# Design review: a nanobody against a Pam3 gp18 domain protein

A valine just past the end of a strand sits at the heart of this site, between a greasy patch and a loop that offers polar backbone groups. The target is a cyanophage baseplate Pam3 plug gp18 domain-containing protein from Bacillota, and the binder is a 117-residue nanobody. Every structure and outcome here reflects a computed view of the interface, with nothing measured in a lab.

Target sequence: MFIIPLTTSPNQKFTSTIPVDGKKIKFNFFLRFNTEAKYWVLDIFDSKNDSLIVSVNLVCGSNLLEQYSYLNIGSAYILKVDATLAGDKPNEYNLGTDFLLLWGDTL

Starting binder: QVQLQESGGGLVQPGGSLRLSCAASGFTFSRYVYRWYRQAPGEEREFVAFILWDGSYTNYADSVKGRFTISRDNGKNTLYLQMNSLKPEDTAVYFCVASDLRNIDSWGQGTQVTVSS

Folding the sequences together gives this model.
């Protein structure tokens, strides 16, 4: 598993090269905070900036990529640092600290 | 199911050191995240430390930063907590916790640490 370092900047664009299934995949990410609904949204693009997945909500408890297994881009999870923290979603202040984005091999 | 066994607790003087161990069995050690918690009598459980299964990321409660170190031994399926510069307020039962990525937690039974002159 690989941690994607995130900040609380409400509009983040960044690139990560992630080891997935024995190969490295370069992703372009756009991360935004929805101030009305109070959750983080991730858009995932390939190395050519073609969209792979748009509007993934960052929540705990399941593989964020489960419905996209046909893309062979791995699995992703939101993990609490302290398991006893209330809530299943990072807010605008605790993404990247209390809640971590983990990326790993295809399940 | 993951089974966890803490050891290494005991009585120590203020300023002393202890190393807690947590042996994991009954499941693969990879793909779990590991935590230490502590609980003093009459208080709620308090987060102490967090480590990923590969050791690449650690996090600590502010009250223990610089004094405690969480680590693991890949070959022994064992989690450690090195506690240095111990204070009376560190007195508690210490628990190791293993969590899978879907937040299913397995708790150890705890080991007592007492810091007293």
């Amino acid at each position: 598993m690989f941690i994607i370092p995130l900040t609380t900047s409400p509009n983040q664009k960044f690139t990560s090269t992630i080891p997935v299934d024995g190969k490295k995949i370069k992703f372009n990410f756009f991360l935004r905070f929805n101030t009305e609904a109070k959750y983080w949204v991730l858009d995932i693009f390939d190395s050519k900036n073609d969209s792979l997945i748009v509007s993934v909500n960052l929540v705990c408890g399941s593989n964020l990529l489960e419905q996209y297994s046909y893309l062979n881009i791995g699995s992703a999870y939101i993990l609490k640092v302290d398991a006893t923290l209330a809530g299943d979603k990072p807010n605008e202040y605790n993404l990247g600290t209390d809640f971590l984005l983990l990326w790993g091999d295809t399940l | 199911q993951v089974q966890l066994q803490e050891s290494g607790g005991g009585l120590v003087q203020p300023g002393g050191s202890l190393r807690l161990s947590c042996a994991a069995s009954g499941f693969t050690f990879s793909r779990y995240v590991y935590r230490w918690y502590r609980q003093a009598p009459g208080e709620e459980r308090e987060f102490v430390a967090f480590i990923l299964w590969d050791g690449s990321y650690t996090n600590y409660a502010d009250s223990v930063k610089g004094r405690f170190t969480i680590s693991r031994d890949n070959g022994k399926n064992t989690l450690y907590l090195q506690m240095n510069s111990l204070k009376p307020e560190d007195t508690a039962v210490y628990f190791c916790v293993a969590s899978d990525l879907r937040n299913i937690d397995s708790w150890g039974q705890g080991t007592q640490v007492t810091v007293s002159s």

Numbering runs sequentially along each chain and follows no antibody scheme. The central valine is target Val81. Binder CDR1 and neighbouring framework residues meet the target stretch from Leu79 to Thr84, CDR2 covers target Met1, Ile3, Leu79, Val81 and Leu100, and CDR3 reaches target Met1 and Tyr77. All mutations are in the binder, and the starting design is the first running best.

## Asp54→Ser

Binder Asp54, in CDR2, only grazes target Met1. Evaluating Asp54→Ser suggests unchanged predicted binding. The serine finds no lasting partner, so this peripheral side chain probably contributes little, and aspartate stays.

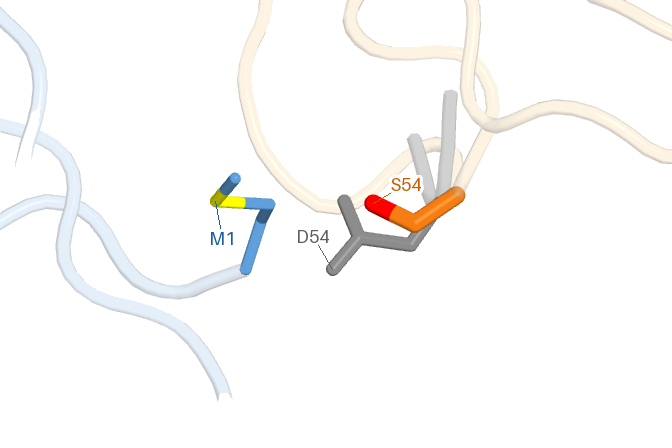
Asp54→Ser near target Met1, with the old side chain in gray, the new one in orange and target residues in blue. Dashes in these pictures mark polar contacts in a single prediction; the discussion ignores those that don't recur across predictions.

## Arg35→Tyr

Binder Arg35, in CDR1, hydrogen-bonds to the backbone of target Lys80 and Val81 and rests against Ala83. Our calculations indicate that Arg35→Tyr strongly disfavors complex formation, and it is dropped. The variant cannot be placed reliably on the target. A rigid phenol probably cannot replace a flexible, charged donor suited to backbone carbonyls.

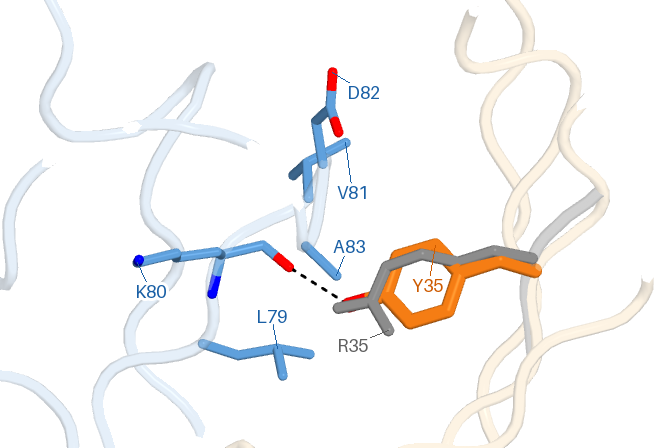
Arg35→Tyr beside the target segment from Leu79 to Ala83.

## Phe50→Tyr + Arg102→Ser + Asp105→Gly

Binder Phe50, in CDR2, lies against target Leu79, Val81 and Leu100. In CDR3, Arg102 brushes target Gly61 and Asp105 brushes target Ala83. Following these mutations, the complex is predicted to be far less stable, and none is kept. No dependable binding geometry emerges. A hydroxyl in the greasy patch or a loop loosened by glycine could be responsible, but the effects cannot be separated.

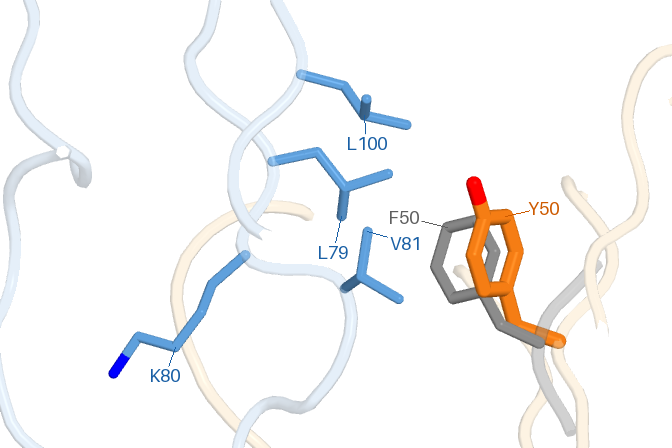
Phe50→Tyr with target Leu79, Lys80, Val81 and Leu100.

## Arg35→Tyr + Trp53→Ile + Asp54→Ile

Binder Arg35 holds the target backbone at Lys80 and Val81, while Trp53 leans on target Met1 and Asp54 skims it. When you put these mutations into the binder, predicted affinity falls sharply, so the set is discarded. The placement is uncertain. Arg35→Tyr does this alone, so little can be learned about the isoleucines.

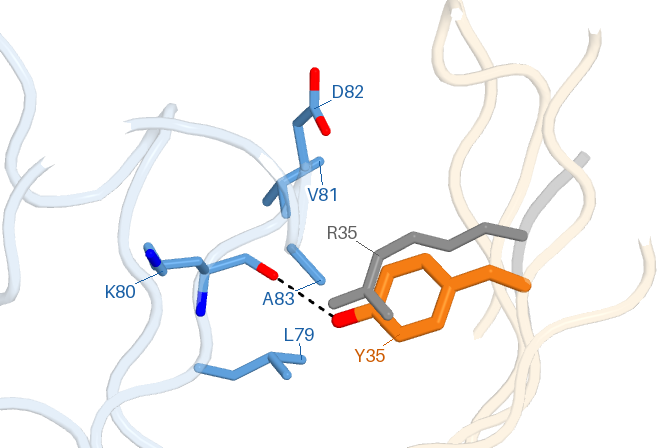
Arg35→Tyr from the combined variant, with target Leu79 through Ala83.

## Arg35→Lys

This mutation keeps the positive charge where binder Arg35 meets target Lys80, Val81 and Ala83. The variant's predicted affinity, set against the running best, comes out behind, and arginine stays. Lysine retains the backbone bond to target Lys80 but loses Val81 and Ala83. Charge alone seems insufficient, and the reach and breadth of arginine's guanidinium group probably matter.

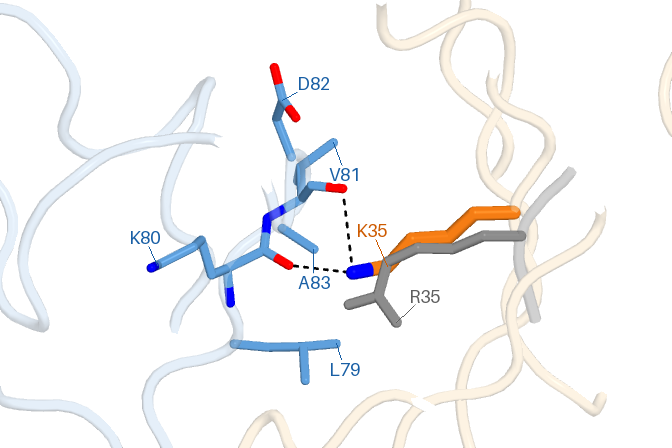
Arg35→Lys near target Lys80, Val81 and Ala83.

## Phe50→Trp

Binder Phe50 sits among target Leu79, Val81 and Leu100. The outcome of Phe50→Trp is a predicted loss of binding, so it is set aside. Tryptophan keeps target Leu79 and Leu100 but leaves Val81. Binder Phe47 also loses target Val81 and Asp82, and binder Leu52 trades target Ile3 for Met1. Binder Asp54 gains a bond to the target Met1 backbone, and binder Tyr57 reaches target Phe2. The larger ring appears to tip the binder toward the target's N-terminus.

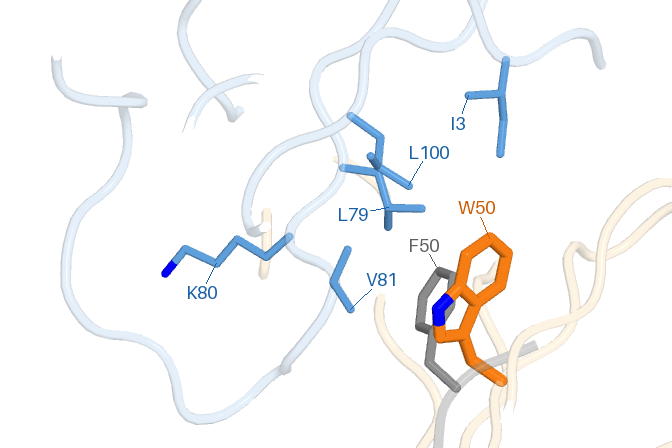
Phe50→Trp among target Ile3, Leu79, Val81 and Leu100.

## Arg102→Leu

Binder Arg102 makes only glancing contact with target Gly61. Modelling Arg102→Leu suggests unchanged binding, and the running best stands. Leucine settles against target Gly61 and Ser62, but these small loop residues may offer too little nonpolar surface to reward it.

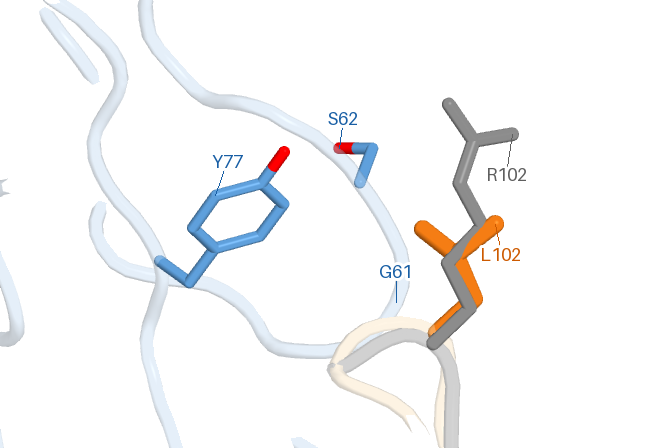
Arg102→Leu with target Gly61, Ser62 and Tyr77.

## Tyr57→Lys

Binder Tyr57, in CDR2, spans target Ile3 and Leu100. Our calculations indicate that Tyr57→Lys disfavors complex formation, so tyrosine remains. Lysine reaches only target Ile3. A slender, charged side chain probably covers this hydrophobic surface less well than a ring.

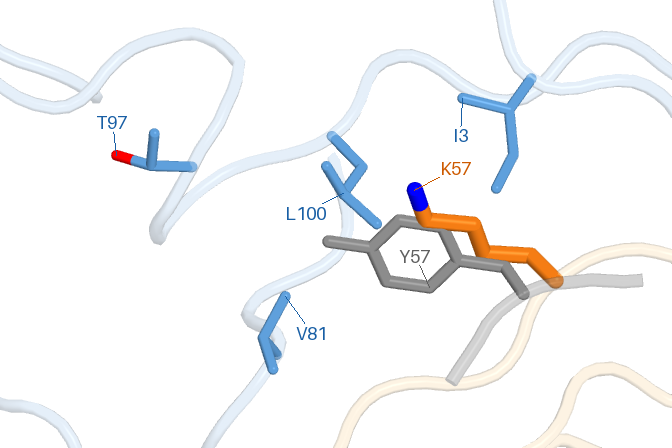
Tyr57→Lys with target Ile3, Val81, Thr97 and Leu100.

## Trp53→Phe

Binder Trp53, in CDR2, rests on target Met1. Following Trp53→Phe, the complex is predicted to be more stable, and this variant becomes the running best. Phenylalanine only brushes target Met1 and Leu102, so the contacts do not explain the gain. The smaller ring may simply be easier to accommodate.

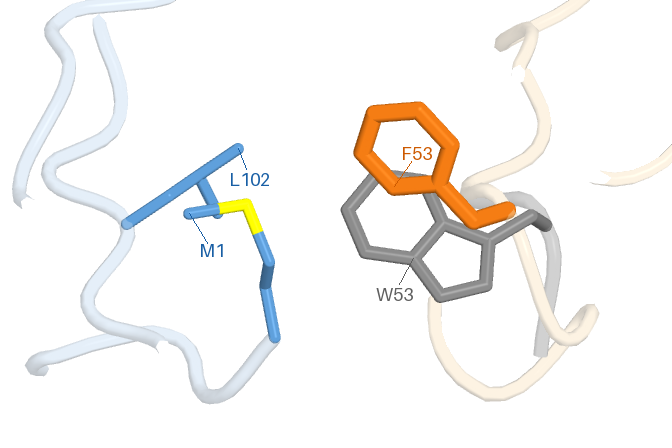
Trp53→Phe near target Met1 and Leu102.

## Leu52→Phe

In the new running best, binder Leu52 in CDR2 contacts target Ile3 and Leu102. When you put Leu52→Phe into the binder, predicted affinity holds, and the mutation is not adopted. The ring keeps both partners and adds target Met1, apparently too small a benefit to register here.

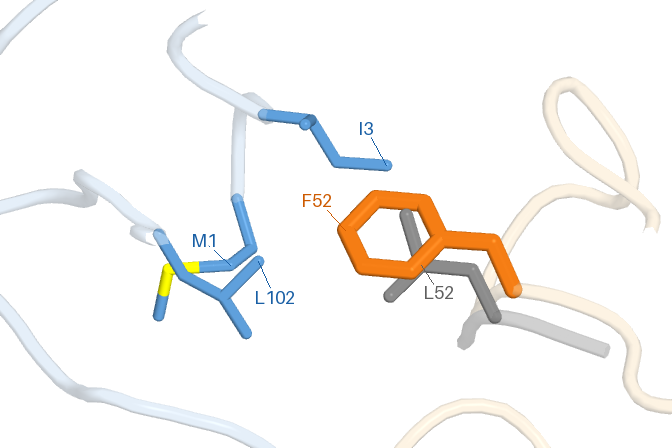
Leu52→Phe with target Met1, Ile3 and Leu102.

## Arg102→Leu with Phe53 in place

Binder Arg102 still just skims target Gly61. The predicted affinity of the Arg102→Leu variant comes out even with the running best, which is retained. Leucine again lies against target Gly61 and Ser62, supporting the inference that this contact alone is worth little.

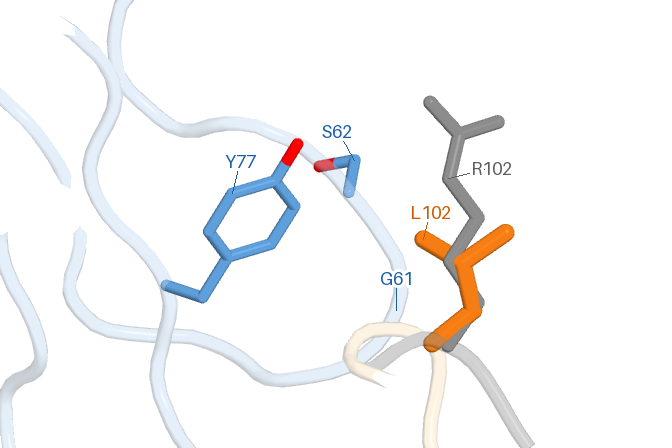
Arg102→Leu beside target Gly61, Ser62 and Tyr77.

## Phe50→Glu

Binder Phe50 now covers target Leu79 and Val81. The outcome of Phe50→Glu is a large predicted loss of binding, and phenylalanine stays. The modelled complex has no trustworthy arrangement. Glutamate probably gives up hydrophobic contact while bringing a charge to a surface that cannot compensate for its lost water.

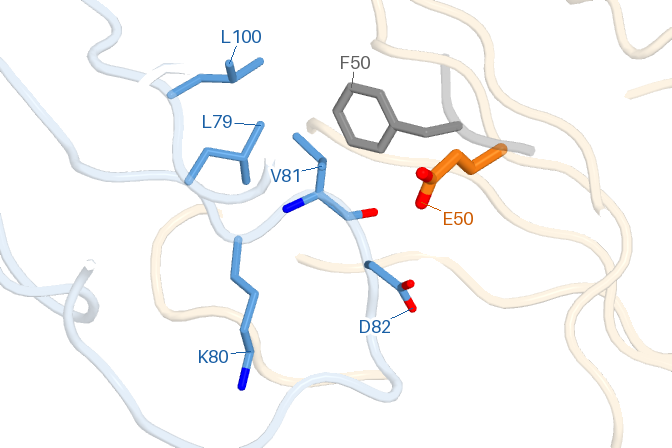
Phe50→Glu near target Leu79, Val81, Asp82 and Leu100.

## Asp105→Thr

Binder Asp105, in CDR3, has no persistent target partner in the running best. Evaluating Asp105→Thr suggests better predicted binding, and it is carried forward alongside Phe53. Threonine only grazes target Ala83, but binder Asn103 now hydrogen-bonds to the backbone of target Ile78 and Lys80 and lies against Leu79. The benefit is probably indirect, with CDR3 settling so that the asparagine can pair with the target strand.

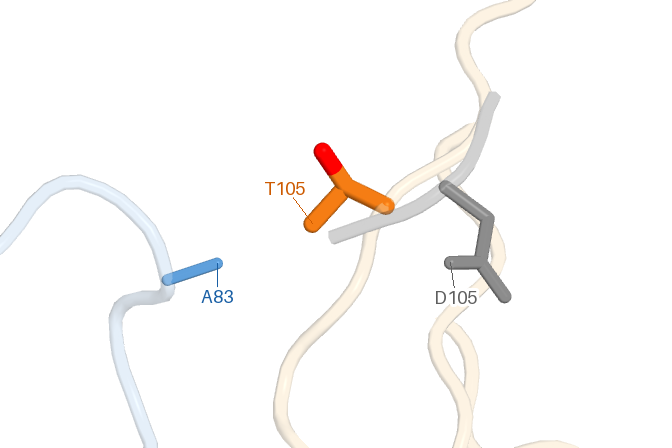
Asp105→Thr near target Ala83.

## Phe53→Ile + Tyr57→Glu + Asn59→Asp

In CDR2, Phe53 contacts target Met1, Tyr57 covers target Ile3 and Leu100, and Asn59 meets target Val81. Our calculations indicate that this combination strongly disfavors complex formation, and it is dropped. Binder Ile53 disengages, Glu57 keeps only target Ile3, and Asp59 scarcely reaches target Val81. Binder Asn103 also loses its hold on the strand. Acidic groups beside hydrophobic surface are a plausible cause, though no mutation is isolated.

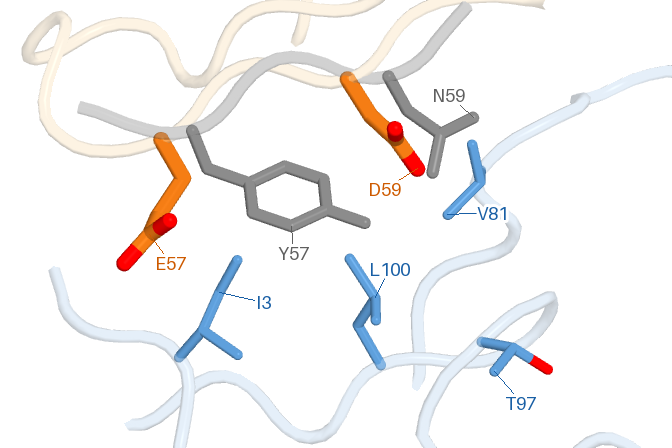
Tyr57→Glu + Asn59→Asp with target Ile3, Val81, Thr97 and Leu100.

## Leu52→Phe + Arg102→Leu + Ile104→Arg

Binder Leu52 touches target Ile3 and Leu102, binder Arg102 now rests on target Gly61, and binder Ile104 has no regular partner. Following these mutations, the complex is predicted to be more stable, and all three enter the running best.

Binder Phe52 adds target Met1, binder Leu102 covers target Gly61, Ser62 and Tyr77, and binder Arg104 makes no lasting contact. The first two mutations are neutral singly in earlier backgrounds. The gain could reflect their sum, the presence of binder Thr105 or an indirect effect of Arg104.

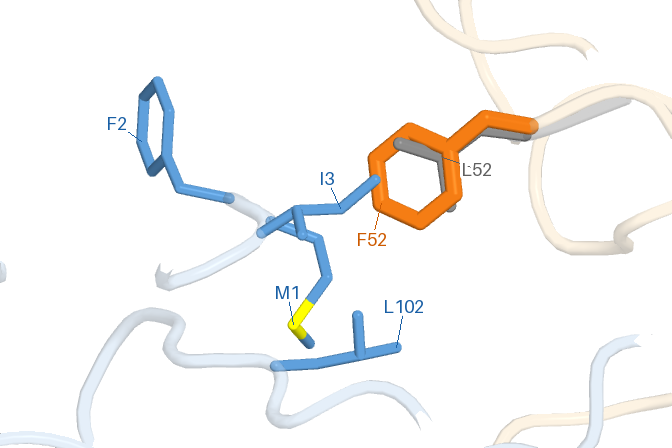
Leu52→Phe with target Met1, Phe2, Ile3 and Leu102.

## Phe53→Trp

Binder Phe53 lies against target Met1, and this mutation restores the starting residue. When you put Phe53→Trp into the binder, predicted affinity falls, so phenylalanine stays. Tryptophan also contacts target Met1, leaving the difference unexplained, but the preference for the smaller ring now holds in two backgrounds.

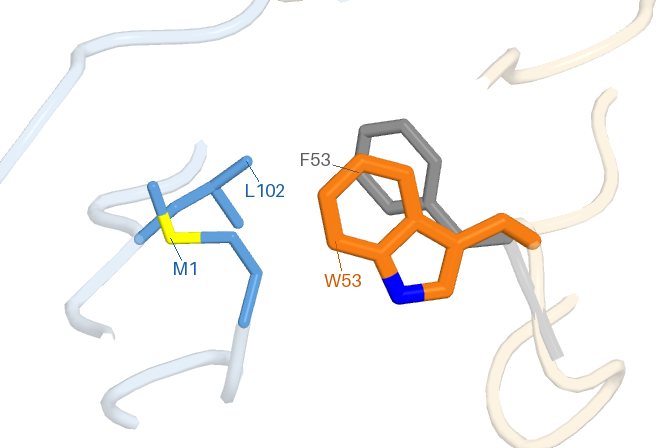
Phe53→Trp near target Met1 and Leu102.

## Phe52→Tyr + Tyr57→Phe + Leu101→Ile

Binder Phe52 covers target Met1, Ile3 and Leu102, binder Tyr57 spans target Ile3 and Leu100, and Leu101 in CDR3 meets target Met1 and Tyr77. This variant's predicted affinity comes out behind the running best, and it is not kept. Binder Tyr52 exchanges nonpolar contact with target Met1 for a backbone hydrogen bond, binder Phe57 keeps the same partners, and binder Ile101 adds target Leu102. Burying a hydroxyl or changing side-chain branching might carry a cost, but the contacts identify no clear cause.

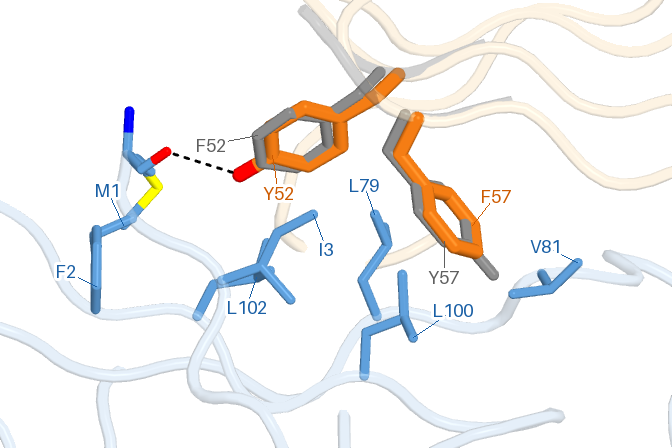
Phe52→Tyr + Tyr57→Phe near target Met1, Ile3, Leu100 and Leu102.

## Arg35→Lys + Phe52→Tyr + Leu101→Ile

Binder Arg35 bonds to the backbone of target Lys80 and Val81 and touches Ala83, while binder Phe52 and Leu101 both contact target Met1. The outcome of these mutations is a predicted loss of binding, and the running best stands. Binder Lys35 keeps the backbone bonds this time but again loses target Ala83. Binder Tyr52 and Ile101 behave as in the previous variant, and binder Phe53 loses target Met1. Lysine is unfavorable alone and probably contributes, though the others may too.

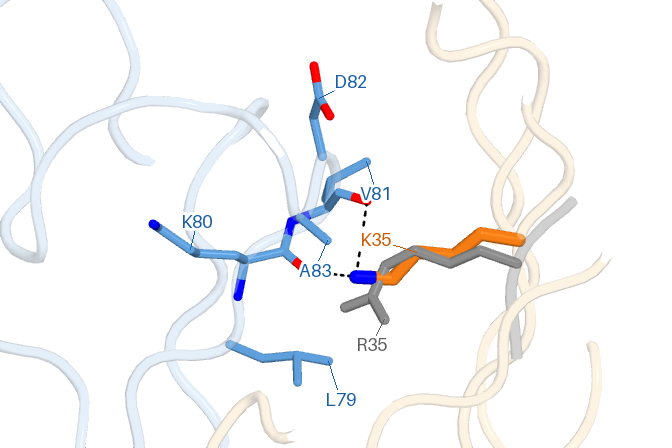
Arg35→Lys beside target Leu79 through Ala83.

## Phe53→Tyr

Binder Phe53 rests on target Met1. Modelling Phe53→Tyr suggests unchanged binding, so phenylalanine is retained. Tyrosine keeps the same contact, which implies room for a hydroxyl but no useful role for it.

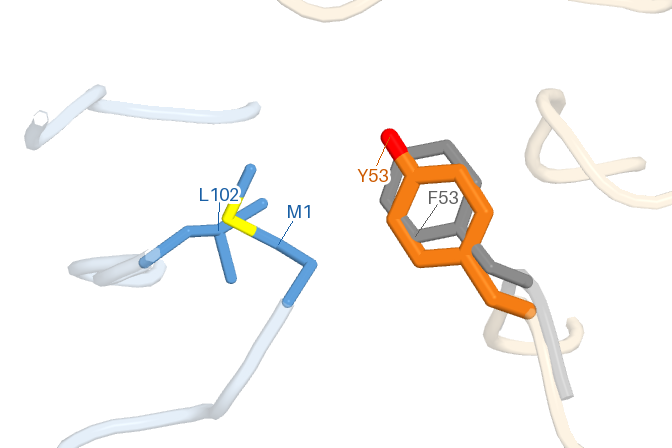
Phe53→Tyr near target Met1 and Leu102.

## What this target wants

The overall best design carries Leu52→Phe + Trp53→Phe + Arg102→Leu + Ile104→Arg + Asp105→Thr. It is predicted to bind far better than the start, and its interface is modelled with confidence.

Final binder: QVQLQESGGGLVQPGGSLRLSCAASGFTFSRYVYRWYRQAPGEEREFVAFIFFDGSYTNYADSVKGRFTISRDNGKNTLYLQMNSLKPEDTAVYFCVASDLLNRTSWGQGTQVTVSS

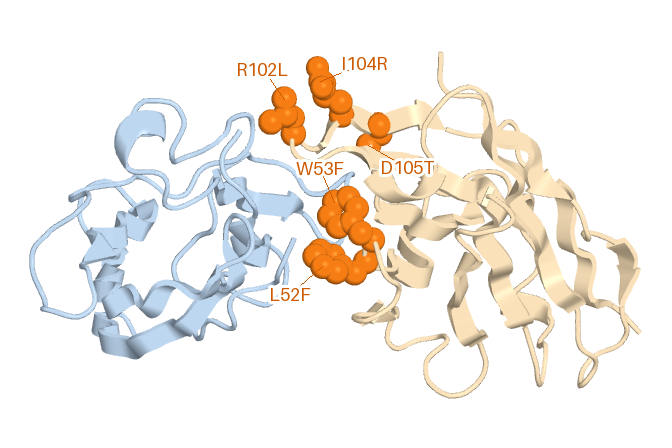
The final complex, with the target in pale blue, the binder in pale orange and side chains that differ from the start as orange spheres.

The predictions favor polar side chains that engage the target's exposed backbone. Binder Arg35 bonds to target Lys80 and Val81, and binder Asn103 bonds to target Ile78 and Lys80, apparently helped by threonine at binder position 105. In the framework, Tyr37 bonds to target Asp82 and the Ala83 backbone, Phe47 covers target Val81 and Asp82, and Trp107 meets target Thr84, although no variant tests these positions.

Over the hydrophobic patch, they favor aromatic rings of moderate size. Binder Phe50 suits target Leu79 and Val81, binder Tyr57 suits target Ile3 and Leu100, and phenylalanine or tyrosine at binder position 53 suits target Met1. Binder Phe52 and Leu102 extend the nonpolar coverage, but show a predicted gain only as a set with Arg104.

The predictions argue against tyrosine or lysine at binder position 35, tryptophan at 50 or 53, and charged residues such as glutamate at 50 or lysine at 57. Binder Tyr52 with Ile101 also deserves caution, since both variants containing that pair fall behind despite their new contacts.